Editing a nanobody against phosphoserine phosphatase 1

The target is phosphoserine phosphatase 1 from Mycobacteriales: MPETPSPDSTSNHVTVALVRHGETDWNLEGRLQGSSDIPLNDEGRRQARDAGITLSAGSWNVLVSSPLVRAAETADIIGHVVGLTRSAAHDDLVERRFGHAEGLTGYEAWAYWPDGRYPGGESRADLAERGRRRLDLLAEDHRGRSVIAVAHGGVIRAILETIIGHPPPRISNAGISVVETDGTGWTVRTIDSVPVRRRRF

The starting nanobody, numbered sequentially along its chain, is: EVQLVESGGGLVQTGDSLRLSCAASGSIIGTNDVAWFRQAPGKQRELVARVLYHGRIDYADFAKVRFTISRDTAKQTVYLQMSSLRPEDTAVYYCAVWQDGDPYWGQGTQVTVSS

Predicted starting complex, target first:
Amino acid sequence: MPETPSPDSTSNHVTVALVRHGETDWNLEGRLQGSSDIPLNDEGRRQARDAGITLSAGSWNVLVSSPLVRAAETADIIGHVVGLTRSAAHDDLVERRFGHAEGLTGYEAWAYWPDGRYPGGESRADLAERGRRRLDLLAEDHRGRSVIAVAHGGVIRAILETIIGHPPPRISNAGISVVETDGTGWTVRTIDSVPVRRRRF
Amino acid sequence: EVQLVESGGGLVQTGDSLRLSCAASGSIIGTNDVAWFRQAPGKQRELVARVLYHGRIDYADFAKVRFTISRDTAKQTVYLQMSSLRPEDTAVYYCAVWQDGDPYWGQGTQVTVSS
Repeated sequence: MPETPSPDSTSNHVTVALVRHGETDWNLEGRLQGSSDIPLNDEGRRQARDAGITLSAGSWNVLVSSPLVRAAETADIIGHVVGLTRSAAHDDLVERRFGHAEGLTGYEAWAYWPDGRYPGGESRADLAERGRRRLDLLAEDHRGRSVIAVAHGGVIRAILETIIGHPPPRISNAGISVVETDGTGWTVRTIDSVPVRRRRF
Repeated sequence: EVQLVESGGGLVQTGDSLRLSCAASGSIIGTNDVAWFRQAPGKQRELVARVLYHGRIDYADFAKVRFTISRDTAKQTVYLQMSSLRPEDTAVYYCAVWQDGDPYWGQGTQVTVSS
């Protein structure tokens, strides 16, 4: 975990922990969740507590989340452990929209749309654009601070891809990926707690 | 890039067994949901079996007695063991991986079961 940065509004250094929400029953069933507001299951709440314990090894100033209940509850559980109240919910951190495929299992969706082009669904390009824009705004709004942002597997992977230039691996429920910037660009420190070989520019 | 290559199909007799393999590029098996589908002539593609990333296995009703899915993460391979094959099992069998709502398909392997 990153060391505690001192709050300093003139510093361009920002650390962001991107946290995937804990498990839901739809994760267990292999169902596309998207914008559907599916709650954590008991294992998801346990995972959120464990993520909070992991994060408590560092020092964090700000806690934000997607407004979807699985992310918000994960954030609130983490906040209880690390001593933060969730200060904002950001619409551009919600999961990839899957449109007409939401609620279907993968095999049901693939039977209808084998190319993955779901009616009413969101493109990966649009997902990446809104996710990266939110990441940049978090850095701008929280200069010199460390931020926990709880979101979803798809949007987190899309954000990370904009930084590393290739698709990242799957991120575990409640998995923590850490990125940082000094104001000139983003570096990925870890993905799902696994260190990443860095390239700056 | 995700690449999936199926093998092991062929022409067999009713009652025979056959093992299909799906070789994956990179570190795909064990970190992603993986499935076998099949498509008979003139029919929609249908699930045969899947292994979710955390290890849960689900079978279609027609498969749960006669077919077994398994994986070998060291070899990056997923298997479909088929036994007691019937003519209605004749189809192209596809391996698939799903990453954040994006399906990736193999080219398929033909299984033909004669009476």

All structures and binding effects here are computed predictions, not measurements.

Problem: Is the mutant with D to N at position 100 and D to W at position 102 predicted to bind worse than the starting design?

Solution: Yes, far worse. In the starting CDR3 loop, D100 forms a salt bridge with target R157, and D102 with target R96 and R124. The mutant cannot be placed reliably. Removing both negative charges beside these arginines is a plausible cause, though neither edit is isolated.

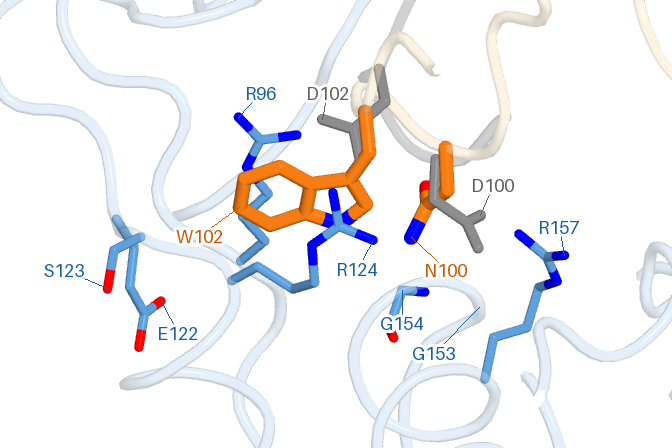
D to N at position 100 and D to W at position 102, old side chains gray and new ones orange, with target R96, R124 and R157 in blue. Here and below, any dashes link polar atoms that lie close in one sampled model; only those that persist from model to model count as bonds in the text.

Problem: Rate N to S at position 32, D to N at position 33 and D to Y at position 100: helps, hurts, or neutral?

Solution: Hurts, in the prediction. Binder Y100 trades the salt bridge with target R157 for a hydrogen bond to the backbone of target I171, while binder S32 and N33 only graze the surface. The nanobody shifts, gaining some contacts but losing others, including binder A96 against target W110. No single edit can be blamed.

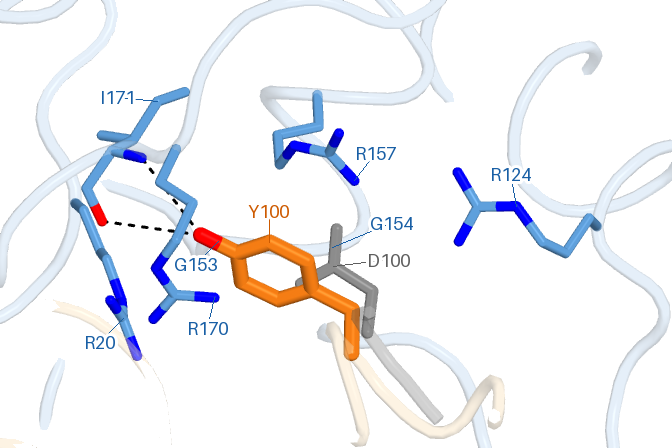
D to Y at position 100, with target G153, G154, R157 and I171.

Problem: Would R to F at position 56, D to N at position 100 and P to D at position 103 make the binder better?

Solution: Probably not; its predicted binding looks far worse, with no dependable placement. Binder R56 is peripheral, but P103 rests against target W110, D115 and G116. Aspartate may suit that aromatic and acidic patch poorly, and position 100 also loses its charge.

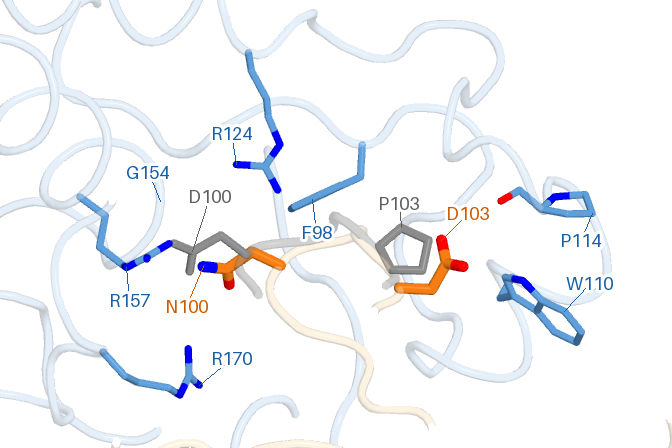
D to N at position 100 and P to D at position 103, with target W110, P114 and R157.

Problem: Should the mutant with I to T at position 28 and D to Y at position 100 be considered a downgrade from the starting design?

Solution: No, it is predicted to be essentially a lateral move, so the starting design stays. Binder position 28 makes no lasting contact either way. Binder Y100 lies against target G153, G154, R157 and R170 and hydrogen-bonds to the target I171 backbone, which may offset the lost salt bridge.

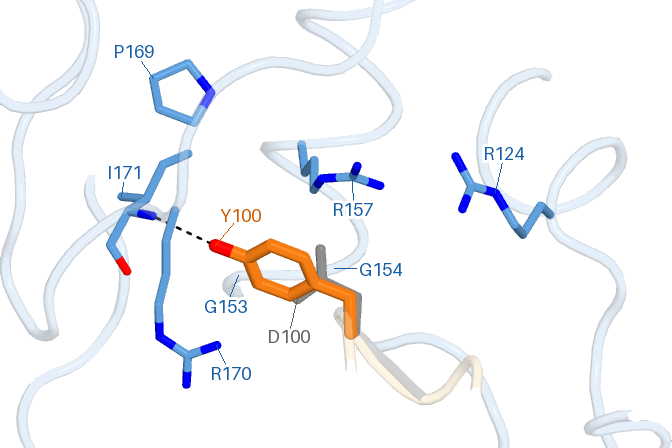
D to Y at position 100, with target R157, R170 and I171.

Problem: Is the mutant with T to V at position 31, Y to W at position 53 and W to S at position 98 predicted to bind worse than the starting design?

Solution: No, it is far better, and all three edits carry forward. Binder positions 31 and 53 meet target R170 much as before. Binder S98 keeps contact with target W110 but gives up target L32 and G106. Less bulk may let the loop settle, although the contacts do not explain the gain.

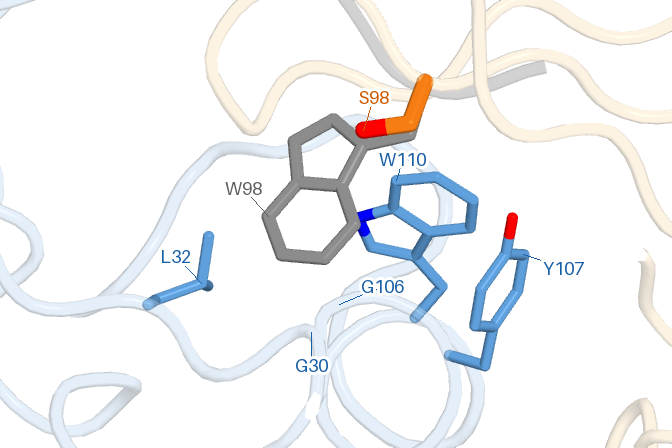
W to S at position 98, with target L32, G106 and W110.

Problem: Rate V to A at position 34 and P to A at position 103: helps, hurts, or neutral?

Solution: Hurts predicted binding, relative to the best design so far. Binder A34 loses a faint touch on target Y107, and binder A103 keeps target W110 but loses D115 and G116. Proline's ring may supply both fit and loop rigidity.

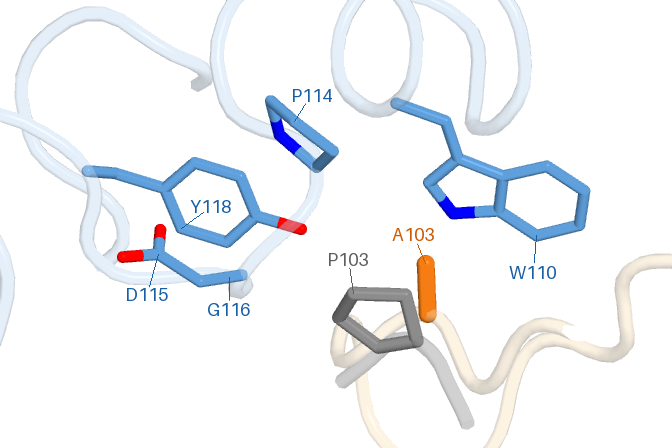
P to A at position 103, with target W110, D115 and G116.

Problem: Would D to I at position 33, W to K at position 53 and P to L at position 103 make the binder better?

Solution: Probably not; the prediction is far worse and gives no trustworthy arrangement. Binder D33 only brushes target Y107, whereas binder W53 leans on target R170, which could repel a lysine. Losing the proline beside target W110 may also contribute.

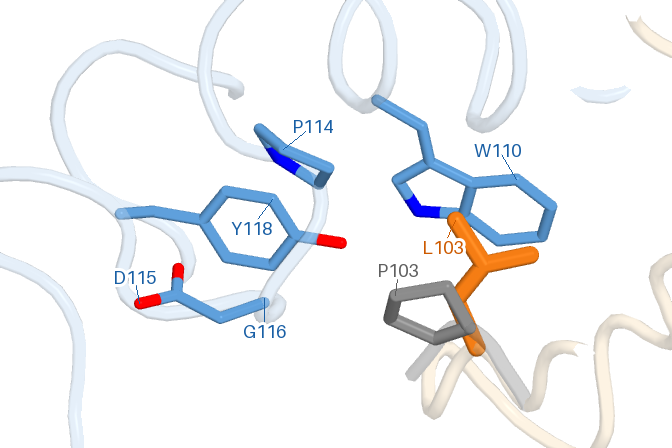
P to L at position 103, laid onto the earlier design's pose, with target W110, D115 and G116.

Problem: Is the mutant with V to I at position 34, V to P at position 97 and D to E at position 102 a downgrade from the best design so far?

Solution: Yes, a large predicted downgrade, with the binding geometry uncertain. Both valines make only slight contact, but proline could distort the backbone entering CDR3. Glutamate keeps the charge of binder D102, yet its extra length may misalign the salt bridges to target R96 and R124.

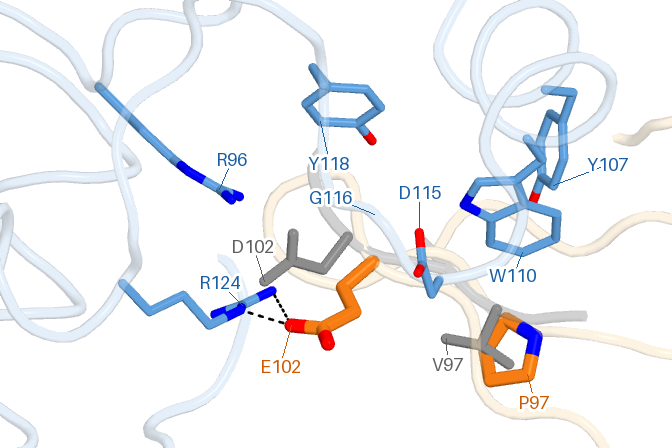
D to E at position 102 and V to P at position 97, with target R96, W110 and R124.

Problem: Is the mutant with R to V at position 50 and W to Y at position 53 expected to bind worse than the best design so far?

Solution: No, it is better, and both edits are kept. Binder V50 still meets target Y107, which gains a hydrogen bond from binder D58, perhaps because the smaller side chain leaves room. The restored binder Y53 touches target R170 more lightly than tryptophan does.

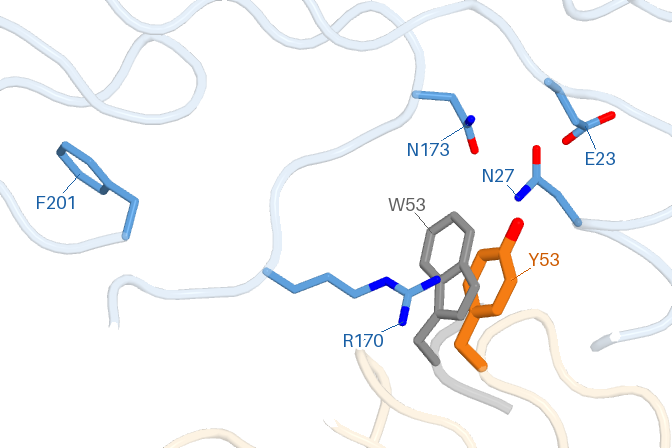
W to Y at position 53, with target E23, N27, R170 and N173.

Problem: Rate N to L at position 32 and P to V at position 103: helps, hurts, or neutral?

Solution: Hurts greatly, as modelled. Binder L32 presses more closely on target R170, but binder V103 loses target G116. Binder D100 also loses a salt bridge with target R124 and packing against target R157. A disturbed CDR3 may outweigh the added contacts.

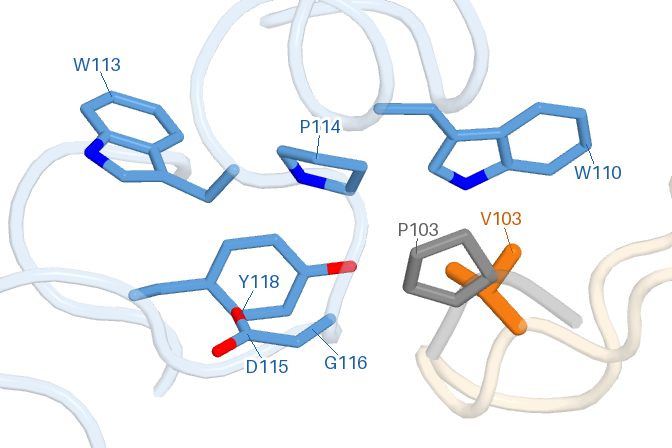
P to V at position 103, with target W110, P114 and G116.

Problem: Would V to G at position 50 and S to D at position 98 make the binder better?

Solution: Probably, yes; predicted binding improves, and both edits carry forward. Binder G50 hardly reaches target Y107, which now nestles against binder A35 and D58 and hydrogen-bonds to the binder V51 backbone instead of D58. Removing the side chain seems to make room for the ring. Binder D98 contacts target W110 as serine does, so its share is unclear.

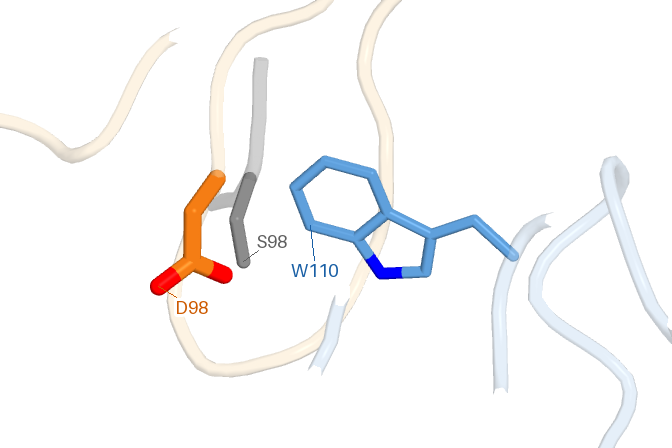
S to D at position 98, with target W110.

Problem: Should V to L at position 51 with G to D at position 101 be considered a downgrade from the best design so far?

Solution: Yes, a predicted downgrade. Binder position 51 loses its backbone hydrogen bond to target Y107. Binder D101 loses its own to target W110 and puts a charge against the nonpolar target L32 and F98. Binder D100 also comes near the like-charged target E161. Any of these could be costly.

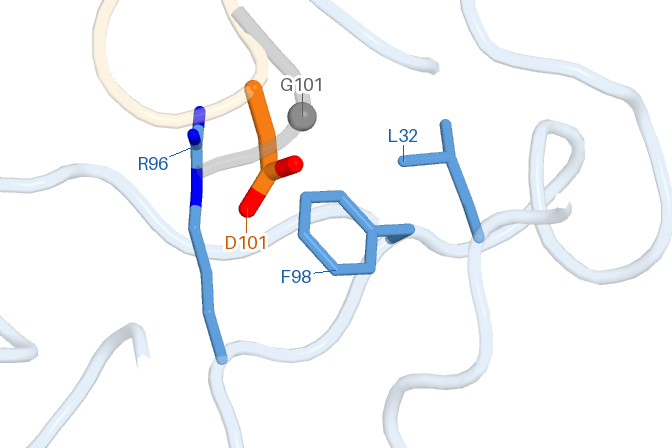
G to D at position 101, with target L32, R96 and F98.

Problem: Is the mutant with Y to D at position 53 and P to V at position 103 predicted to bind worse than the best design so far?

Solution: Yes, worse. Binder D53 gains a salt bridge with target R170, but binder V103 loses target P114, and binder G101 loses its backbone hydrogen bonds to target W110 and Y118. This again suggests that proline holds the loop in shape.

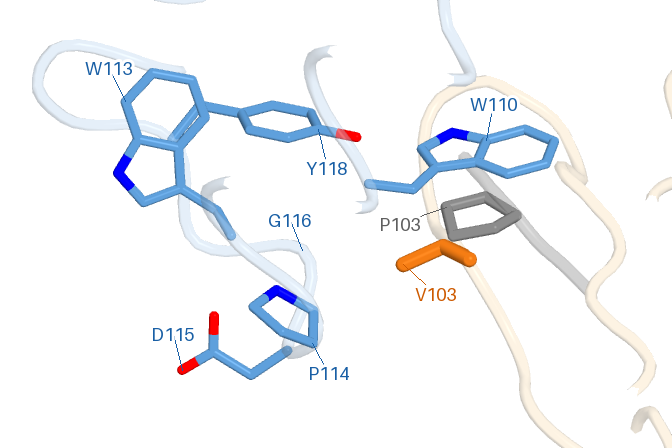
P to V at position 103, with target W110, P114 and Y118.

Problem: Rate V to S at position 34 and H to N at position 54: helps, hurts, or neutral?

Solution: Neutral in the prediction, and neither edit is kept. Binder position 34 skims target Y107 either way. Binder N54 loses histidine's close fit and hydrogen bond with target L28, suggesting that this contact is dispensable or offset by binder L52 newly meeting target Y107.

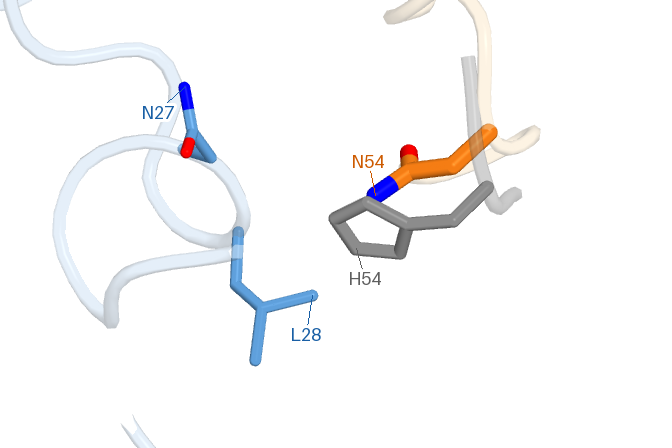
H to N at position 54, with target N27 and L28.

Problem: Would A to Y at position 96 and G to W at position 101 make the binder better?

Solution: Probably not; modelled binding looks far worse. Binder Y96 stays against target W110. Binder W101 reaches target G30, R31, L32, F98 and W110 but lacks glycine's backbone hydrogen bonds. The two large rings may crowd the interface, since contacts made by binder Q44, L52 and P103 are also lost.

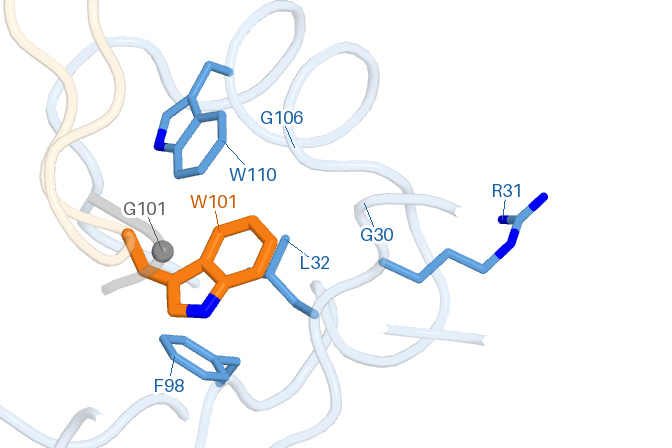
G to W at position 101, with target L32, F98 and W110.

Problem: Is the mutant with D to N at position 98 and P to Y at position 103 a downgrade from the best design so far?

Solution: Yes, a steep predicted downgrade. Binder N98 still meets target W110, and binder Y103 adds hydrogen bonds to target G106, W110 and Y118. However, binder G101 loses its hydrogen bond to target W110, and binder D100 its packing against target R157. Altered loop shape, the lost charge, or both may be responsible.

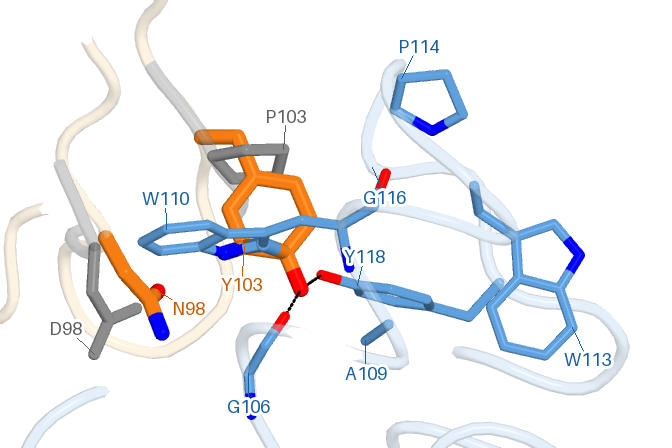
P to Y at position 103 and D to N at position 98, with target G106, W110 and Y118.

The best design overall is: EVQLVESGGGLVQTGDSLRLSCAASGSIIGVNDVAWFRQAPGKQRELVAGVLYHGRIDYADFAKVRFTISRDTAKQTVYLQMSSLRPEDTAVYYCAVDQDGDPYWGQGTQVTVSS

It carries T to V at position 31, R to G at position 50 and W to D at position 98. Its interface is confidently modelled, and it is predicted to bind far better than the starting design.

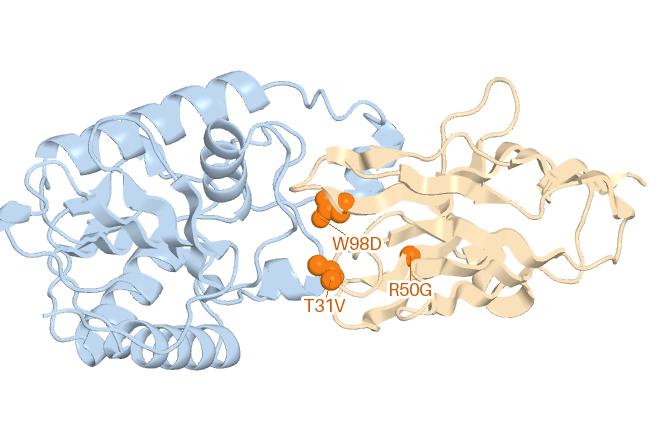
The whole final complex, target pale blue and binder pale orange, with side chains that differ from the start as orange spheres.

The predictions favor a binder that makes room for target Y107 and W110. Binder A35, F37, L47 and D58 surround the tyrosine, while binder F37, A96, D98, P103 and W105 meet the tryptophan. Small residues at binder positions 50 and 98 accompany the gains, though always alongside other edits.

They also favor acidic CDR3 residues facing the target's arginines: binder D102 at target R96, and binder D100 at target R124 and R157, although tyrosine can be tolerated at position 100. Uncharged binder V31, N32 and Y53 cover target R170.

Finally, the predictions favor keeping binder G101, D102 and P103. Every mutant replacing one of these fares worse, though none is edited alone. Adding bulk or contacts at the expense of this loop's backbone hydrogen bonds appears best avoided.